The target is a bacterial YlxR domain-containing protein.

Target sequence: MTPNHVPIRTCLGCGQRRPQGELMRITIKDGVPVADTHVRFQGRGAYLCPSRNCVTLLRKKRGRLAHALRSALPRDAEEGFLRRLTPVTGNEVED

Starting minibinder: NAAEARKERQLARYMSMFWRLSDRIERRIKRLGDPEKADRVEDLIDFTGMRLFDFVEKVDPKVSDAELERRVRRRLRRFKRRVRRALQ

Structure prediction before any mutation:
Amino acid sequence: MTPNHVPIRTCLGCGQRRPQGELMRITIKDGVPVADTHVRFQGRGAYLCPSRNCVTLLRKKRGRLAHALRSALPRDAEEGFLRRLTPVTGNEVED
Amino acid sequence: NAAEARKERQLARYMSMFWRLSDRIERRIKRLGDPEKADRVEDLIDFTGMRLFDFVEKVDPKVSDAELERRVRRRLRRFKRRVRRALQ
């Protein structure tokens, strides 16, 4: 049997540790932050609970997303991305 | 403002220091090929990064640069010990 284990990651908003599949994933594609919950892109991921509260908490911590992604992402680009981010609960089947 | 600029430089300095350390650790773990150990170490990296960011952001501006560096280095030594334990 192939072992089944799920990585644990830390939400950048509230700091709660949860299985990776229960969190939204954010990564950098071509210099631009993107939501990547289904892990379509390789690279450094940042994780966040799929809730408006945790998006709000992260927005209050200017620069935290950029640092988690190990990226020189400008503060305006970080803020703009987080403002537009919609928490996804359950299946968002059409990308 | 000068105080905000100083804080931004402090964050950039110490988060970059942590990045370089974490990148080296991650390259070693990839070579090991042990997913459970890799997972535990990635968990430690994420958690430590979040706490380090908060620590540097919240430190009293009256704390000297030399004292802040000493405190950050202590945290990084503790982090390295935890990584070693996770790899055992």
């Amino acid at each position: 049997m192939t072992p089944n284990h799920v990585p644990i990651r830390t939400c950048l908003g509230c700091g709660q540790r949860r299985p990776q599949g229960e969190l939204m994933r954010i990564t950098i594609k071509d210099g631009v932050p993107v939501a990547d919950t289904h892990v379509r892109f390789q690279g450094r991921g940042a994780y966040l609970c799929p809730s408006r509260n945790c998006v709000t908490l992260l927005r209050k911590k200017r620069g935290r997303l950029a640092h988690a992604l190990r990226s020189a992402l400008p503060r305006d680009a970080e803020e703009g991305f987080l403002r537009r981010l919609t928490p996804v609960t359950g299946n968002e089947v059409e990308d | 403002n000068a105080a905000e600029a100083r804080k931004e430089r402090q964050l950039a300095r110490y988060m970059s220091m942590f990045w370089r350390l974490s990148d080296r650790i991650e390259r070693r773990i990839k070579r090991l090929g042990d997913p459970e150990k890799a997972d535990r170490v990635e968990d430690l990296i994420d958690f430590t990064g979040m706490r380090l960011f908060d620590f540097v952001e919240k430190v009293d501006p009256k704390v000297s640069d030399a004292e802040l560096e000493r405190r950050v280095r202590r945290r990084l030594r503790r982090f390295k010990r935890r990584v070693r334990r996770a790899l055992q």

All structures and effects on binding described here were computed, and none has been tested experimentally.

## Variant 1: A12D

A12D, in the binder's first helix, improved the modelled interface over the starting design. Alanine had only grazed target H67, whereas aspartate packed against it, hydrogen-bonded to it and formed a salt bridge with target R75. The carboxylate probably put two nearby polar partners to use. This variant became the reference.

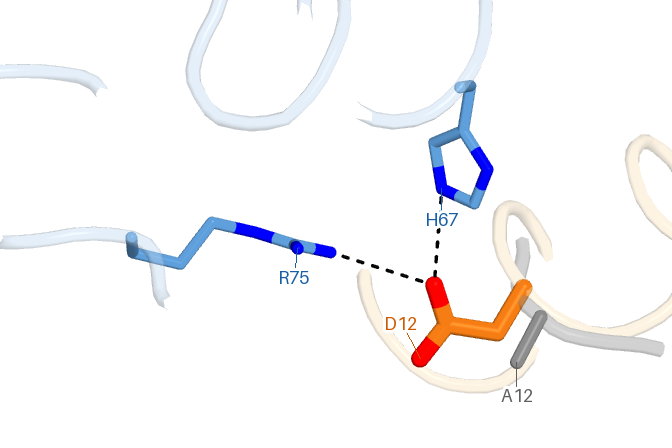
A12D beside target H67 and R75, with the old side chain gray, the new one orange and target residues blue. Here and below, any dashes link polar atoms that lie close in one sampled model; a bond that most other predictions lack is treated as absent in the text.

## Variant 2: F47Y

F47Y, in the second helix, left the modelled interface essentially unchanged and was not kept. Phenylalanine had rested against target R17, while tyrosine only brushed target T10. The added hydroxyl brought no evident benefit.

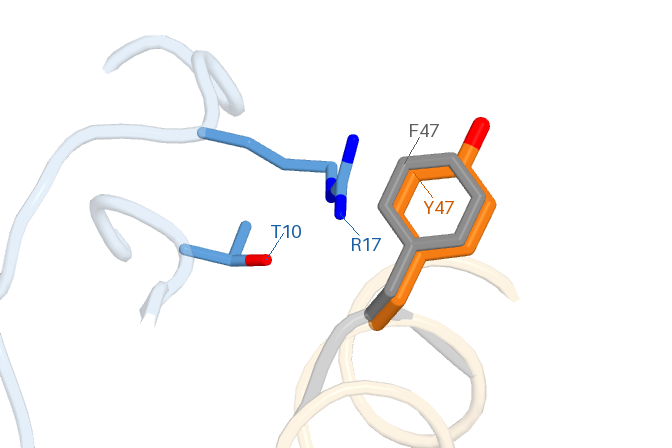
F47Y with target T10 and R17.

## Variant 3: E26D

With E26D in the first helix, the modelled interface deteriorated, so glutamate stayed. Both acids formed salt bridges with target R44 and R70, so the contacts alone did not explain the difference. Glutamate's extra methylene may have allowed better geometry.

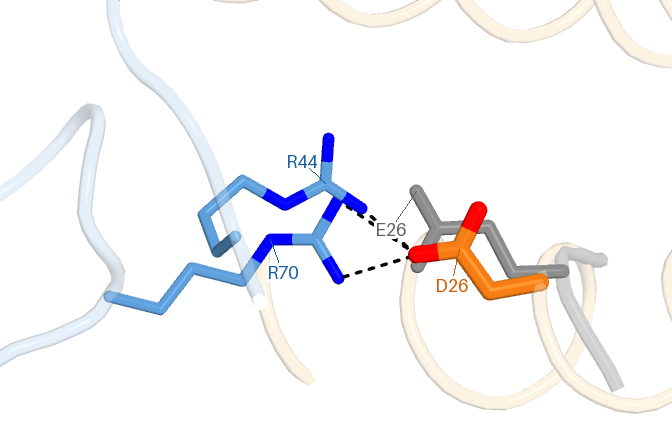
E26D with target R44 and R70.

## Variant 4: D43E/F47Y/F53Y

The second-helix combination D43E/F47Y/F53Y made the modelled interface much worse and was discarded. Binder E43 still met target I8 and R17, binder Y47 lay against target T10 and R17, and binder Y53 hydrogen-bonded to the backbone of target R62. Elsewhere, salt bridges from binder D12 to target R75 and binder D54 to target K61 disappeared. The binder may have shifted, but no single substitution could be blamed.

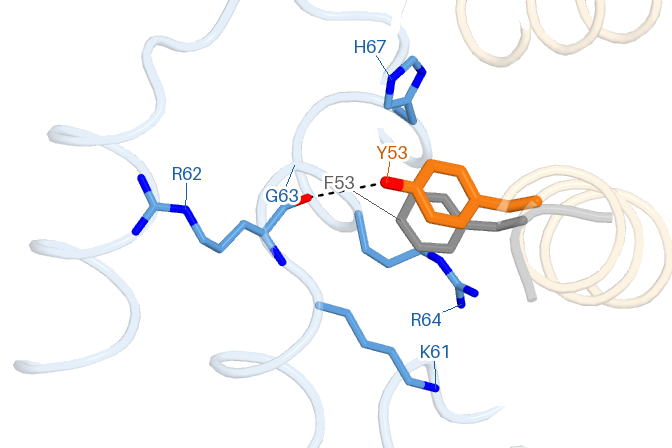
F53Y with target K61, R62, G63, R64 and H67.

## Variant 5: E42F

The modelled interface deteriorated with E42F in the second helix, and the reference stood. Glutamate had paired with target R44, while phenylalanine found no stable partner, apparently giving up a charge pair without any packing in return.

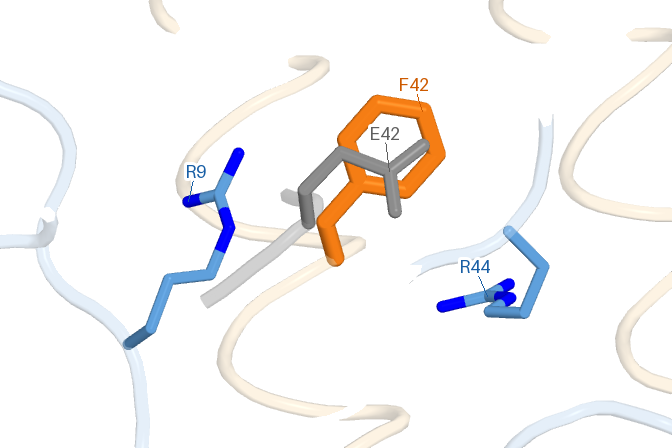
E42F with target R9 and R44.

## Variant 6: D23P

D23P, in the first helix, worsened the modelled interface and was dropped. Proline touched target R70 but could not replace aspartate's salt bridge to it. Lacking a backbone amide hydrogen, it may also have strained the helix.

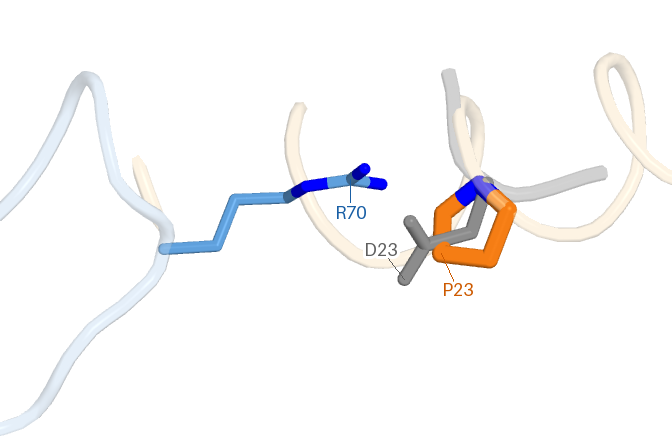
D23P with target R70.

## Variant 7: D23E/D54W/K58E

Under D23E/D54W/K58E, spanning both helices, the modelled interface deteriorated sharply. In the reference, which was retained, binder D23 paired with target R70, binder D54 paired with target K61 and R64, and binder K58 skimmed target K61. The variant could not be placed reliably on the target, leaving its contacts and the cause unresolved.

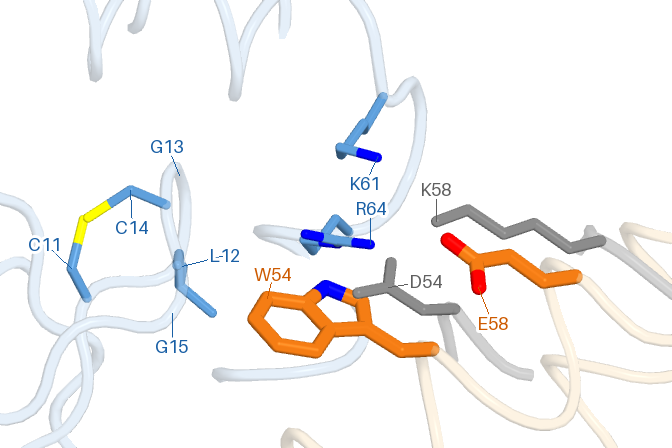
D54W and K58E with target C11 through G15, K61 and R64.

## Variant 8: E26R

The first-helix charge reversal E26R caused a large deterioration in the modelled interface and was rejected. Glutamate's salt bridges to target R44 and R70 gave way to a positive charge beside R44, probably turning attraction into repulsion.

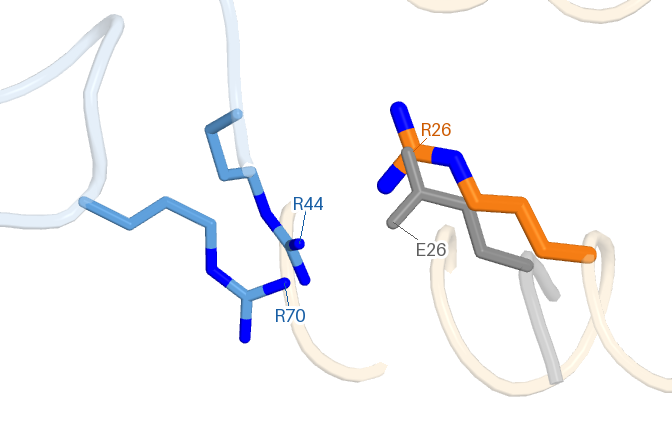
E26R with target R44 and R70.

## Variant 9: D54E

Lengthening a second-helix acid through D54E made the modelled interface worse, so aspartate remained. It had bridged target K61 and R64, whereas glutamate reached only K61. Binder F53 and E57 also lost contacts with that lysine, suggesting that the longer side chain disturbed its neighbours.

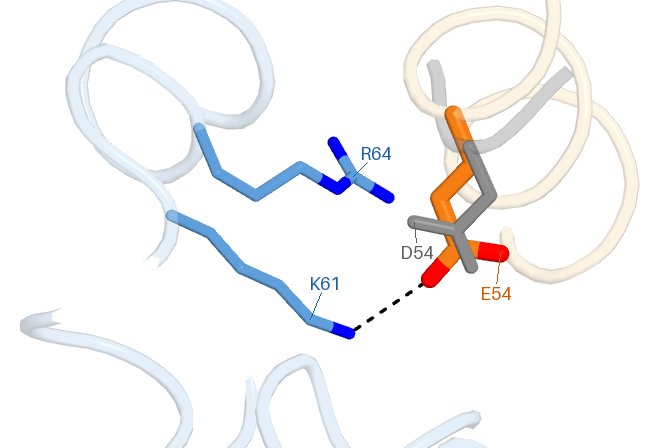
D54E with target K61 and R64.

## Variant 10: D39T

The modelled interface deteriorated greatly with D39T in the second helix, which was not carried forward. Aspartate had hydrogen-bonded to target H5 and packed against target H5 and P7, while threonine hardly reached either. New contacts from binder D46 to target R9 and T10 did not compensate. Losing an acid near this basic stretch may have added to the cost.

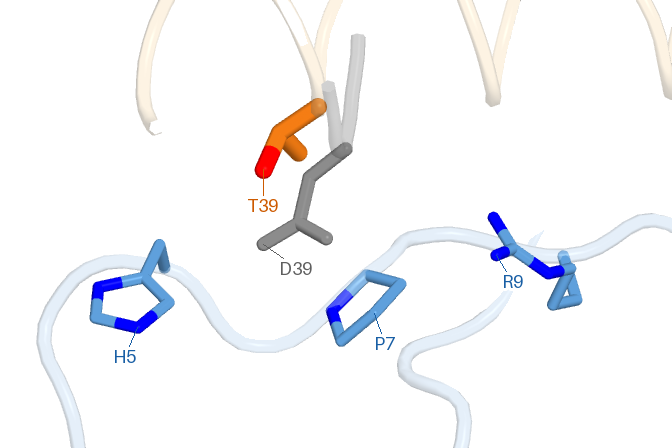
D39T with target H5, P7 and R9.

## Variant 11: E36Q

E36Q made no appreciable difference to the modelled interface, and the reference was retained. Glutamate and glutamine both leaned on target H5, suggesting that this second-helix contact did not depend on charge.

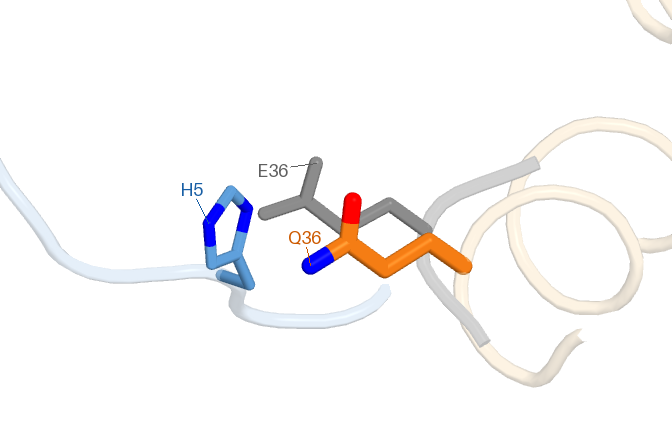
E36Q with target H5.

## Variant 12: D54N

The modelled interface held roughly steady with D54N, which was not adopted. Asparagine gave up the salt bridges to target K61 and R64, keeping only a glancing contact with K61. Taken with D54E, this suggested that side-chain length mattered more than charge at this second-helix position.

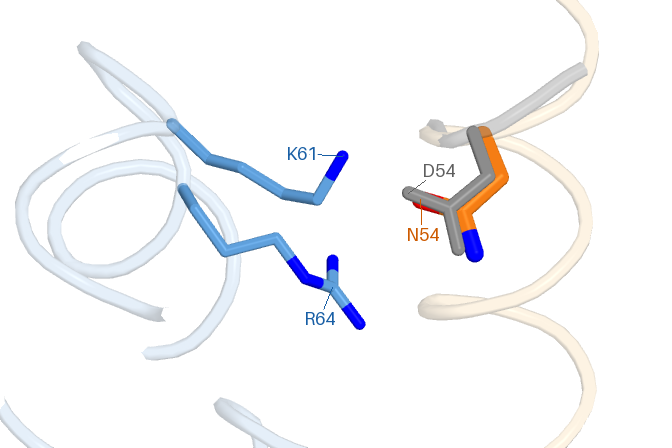
D54N with target K61 and R64.

## Variant 13: M15A

M15A, in the first helix, left the modelled interface about level, so methionine stayed. Alanine still packed against target H67. Some packing was lost elsewhere, while binder E57 gained a salt bridge to target R64. The long side chain seemed dispensable.

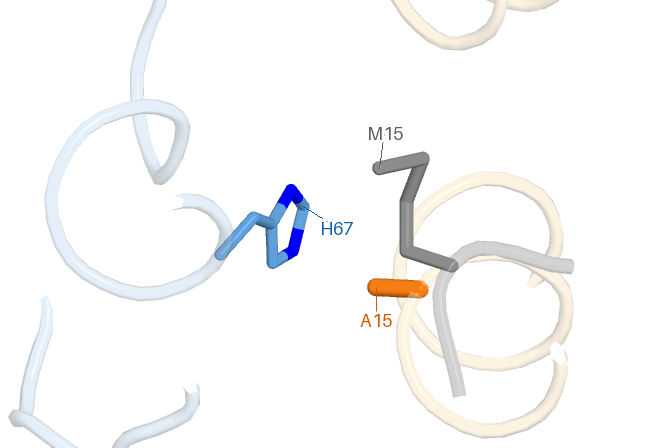
M15A with target H67.

## Variant 14: E8L/W19Y/F53Y

Together, E8L/W19Y/F53Y improved the modelled interface, and this variant became the reference. In the binder's first helix, L8 gave up glutamate's salt bridge to target R75. Binder Y19 preserved packing against target H67, A68 and R70 but lacked tryptophan's hydrogen bond to the H67 backbone.

In the second helix, binder Y53 stayed against target K61 and R64, trading contact with target G63 and H67 for a hydrogen bond to the target's R62 backbone. The hydroxyl may have helped, but the same bond had appeared in the much poorer variant 4, and none of these substitutions was tried alone.

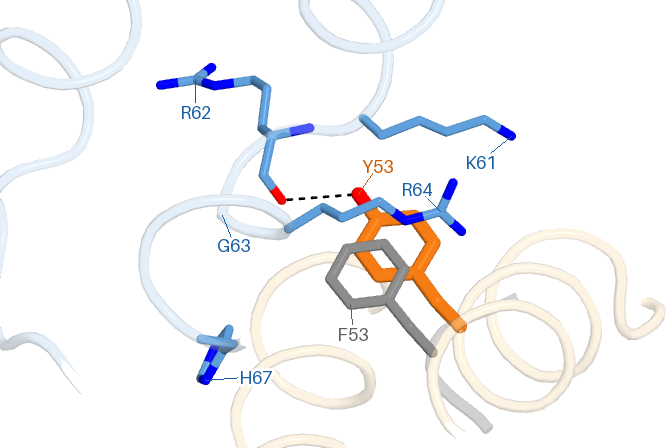
F53Y with target K61 through R64 and H67.

## Variant 15: M15N/E26D/F47D

A severe deterioration of the modelled interface followed M15N/E26D/F47D, and the set was discarded. In the reference, binder M15 rested on target H67, binder E26 bridged target R44 and R70, and binder F47 lightly touched target T10. No dependable arrangement emerged for the variant. E26D had been unfavorable alone, but making two hydrophobic positions polar could also have contributed.

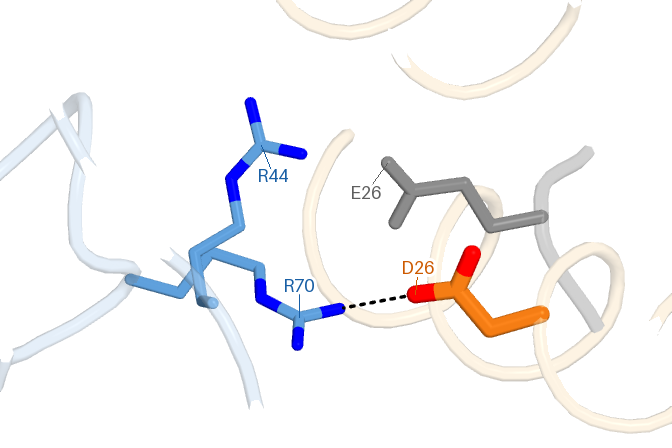
E26D with target R44 and R70.

## Variant 16: D12Y/E26I/M50R

With D12Y/E26I/M50R, the modelled interface deteriorated substantially, leaving the reference in place. Binder Y12 packed against target H67 but lost the hydrogen bond to it and the salt bridge to target R75. Binder I26 could not pair with target R44 or R70. In the second helix, binder R50 hydrogen-bonded to the backbone of target L12 and G13 but brought positive charge near target R64. Removing two acids and adding a base probably suited this basic surface poorly.

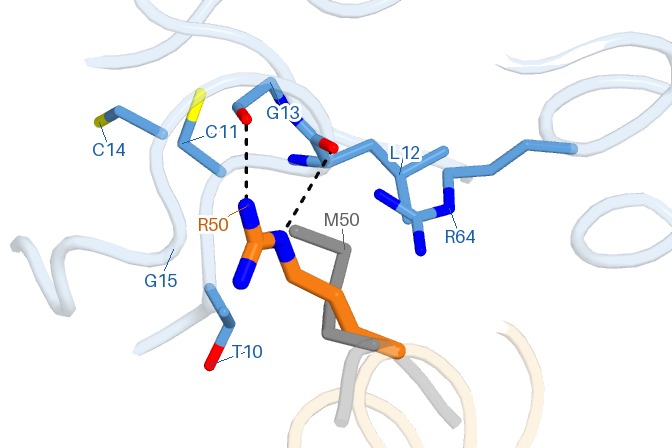
M50R with target T10 through G15 and R64.

## Variant 17: M50V

M50V, in the second helix, greatly improved the modelled interface and was kept. Like methionine, valine packed against target L12 and hydrogen-bonded through its own backbone to target R64, but it exchanged packing on R64 for packing on target T10. Binder F47 also gained contact with target R17 and a hydrogen bond from its backbone to T10. The compact, branched side chain may have let the helix sit more snugly.

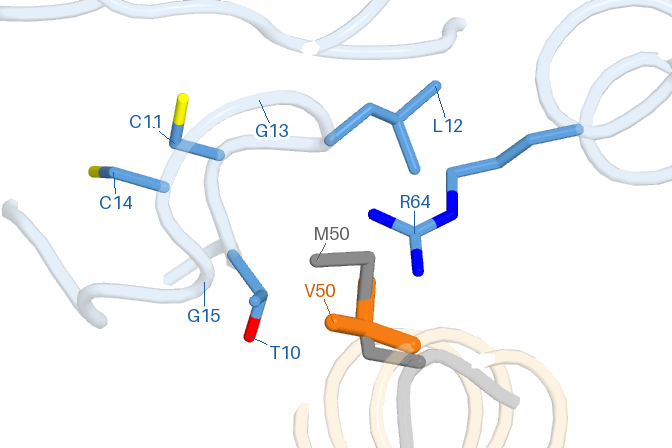
M50V with target T10 through G15 and R64.

## What the target wants from a binder

The best design carried E8L/A12D/W19Y/M50V/F53Y, and its confidently modelled interface was much improved over the start.

Final sequence: NAAEARKLRQLDRYMSMFYRLSDRIERRIKRLGDPEKADRVEDLIDFTGVRLYDFVEKVDPKVSDAELERRVRRRLRRFKRRVRRALQ

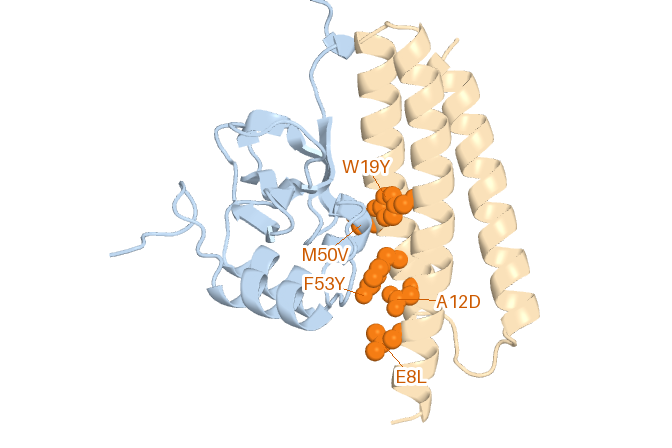
The final complex, with the target pale blue, the binder pale orange and side chains that differ from the start as orange spheres.

The predictions favored two helices presenting acids to an arginine-rich surface. Single substitutions supported binder D12 facing target H67 and R75, binder D23 and E26 facing target R44 and R70, binder D39 near target H5 and R9, and binder E42 facing target R44. Length appeared to matter too: glutamate was preferred at binder position 26, while position 54 did better with the shorter aspartate or asparagine.

For packing, they favored a compact hydrophobic residue, valine, at binder position 50 against target T10 and L12. Aromatics at binder positions 19, 47 and 53 supplied further contact, although the tyrosines at 19 and 53, like L8, were supported only as a group. The bulk of binder M15 and the charge of binder E36 seemed optional.

The predictions argued against positive charge at binder position 26, proline at 23, threonine at 39 and phenylalanine at 42, each of which displaced an acid facing the target's basic surface.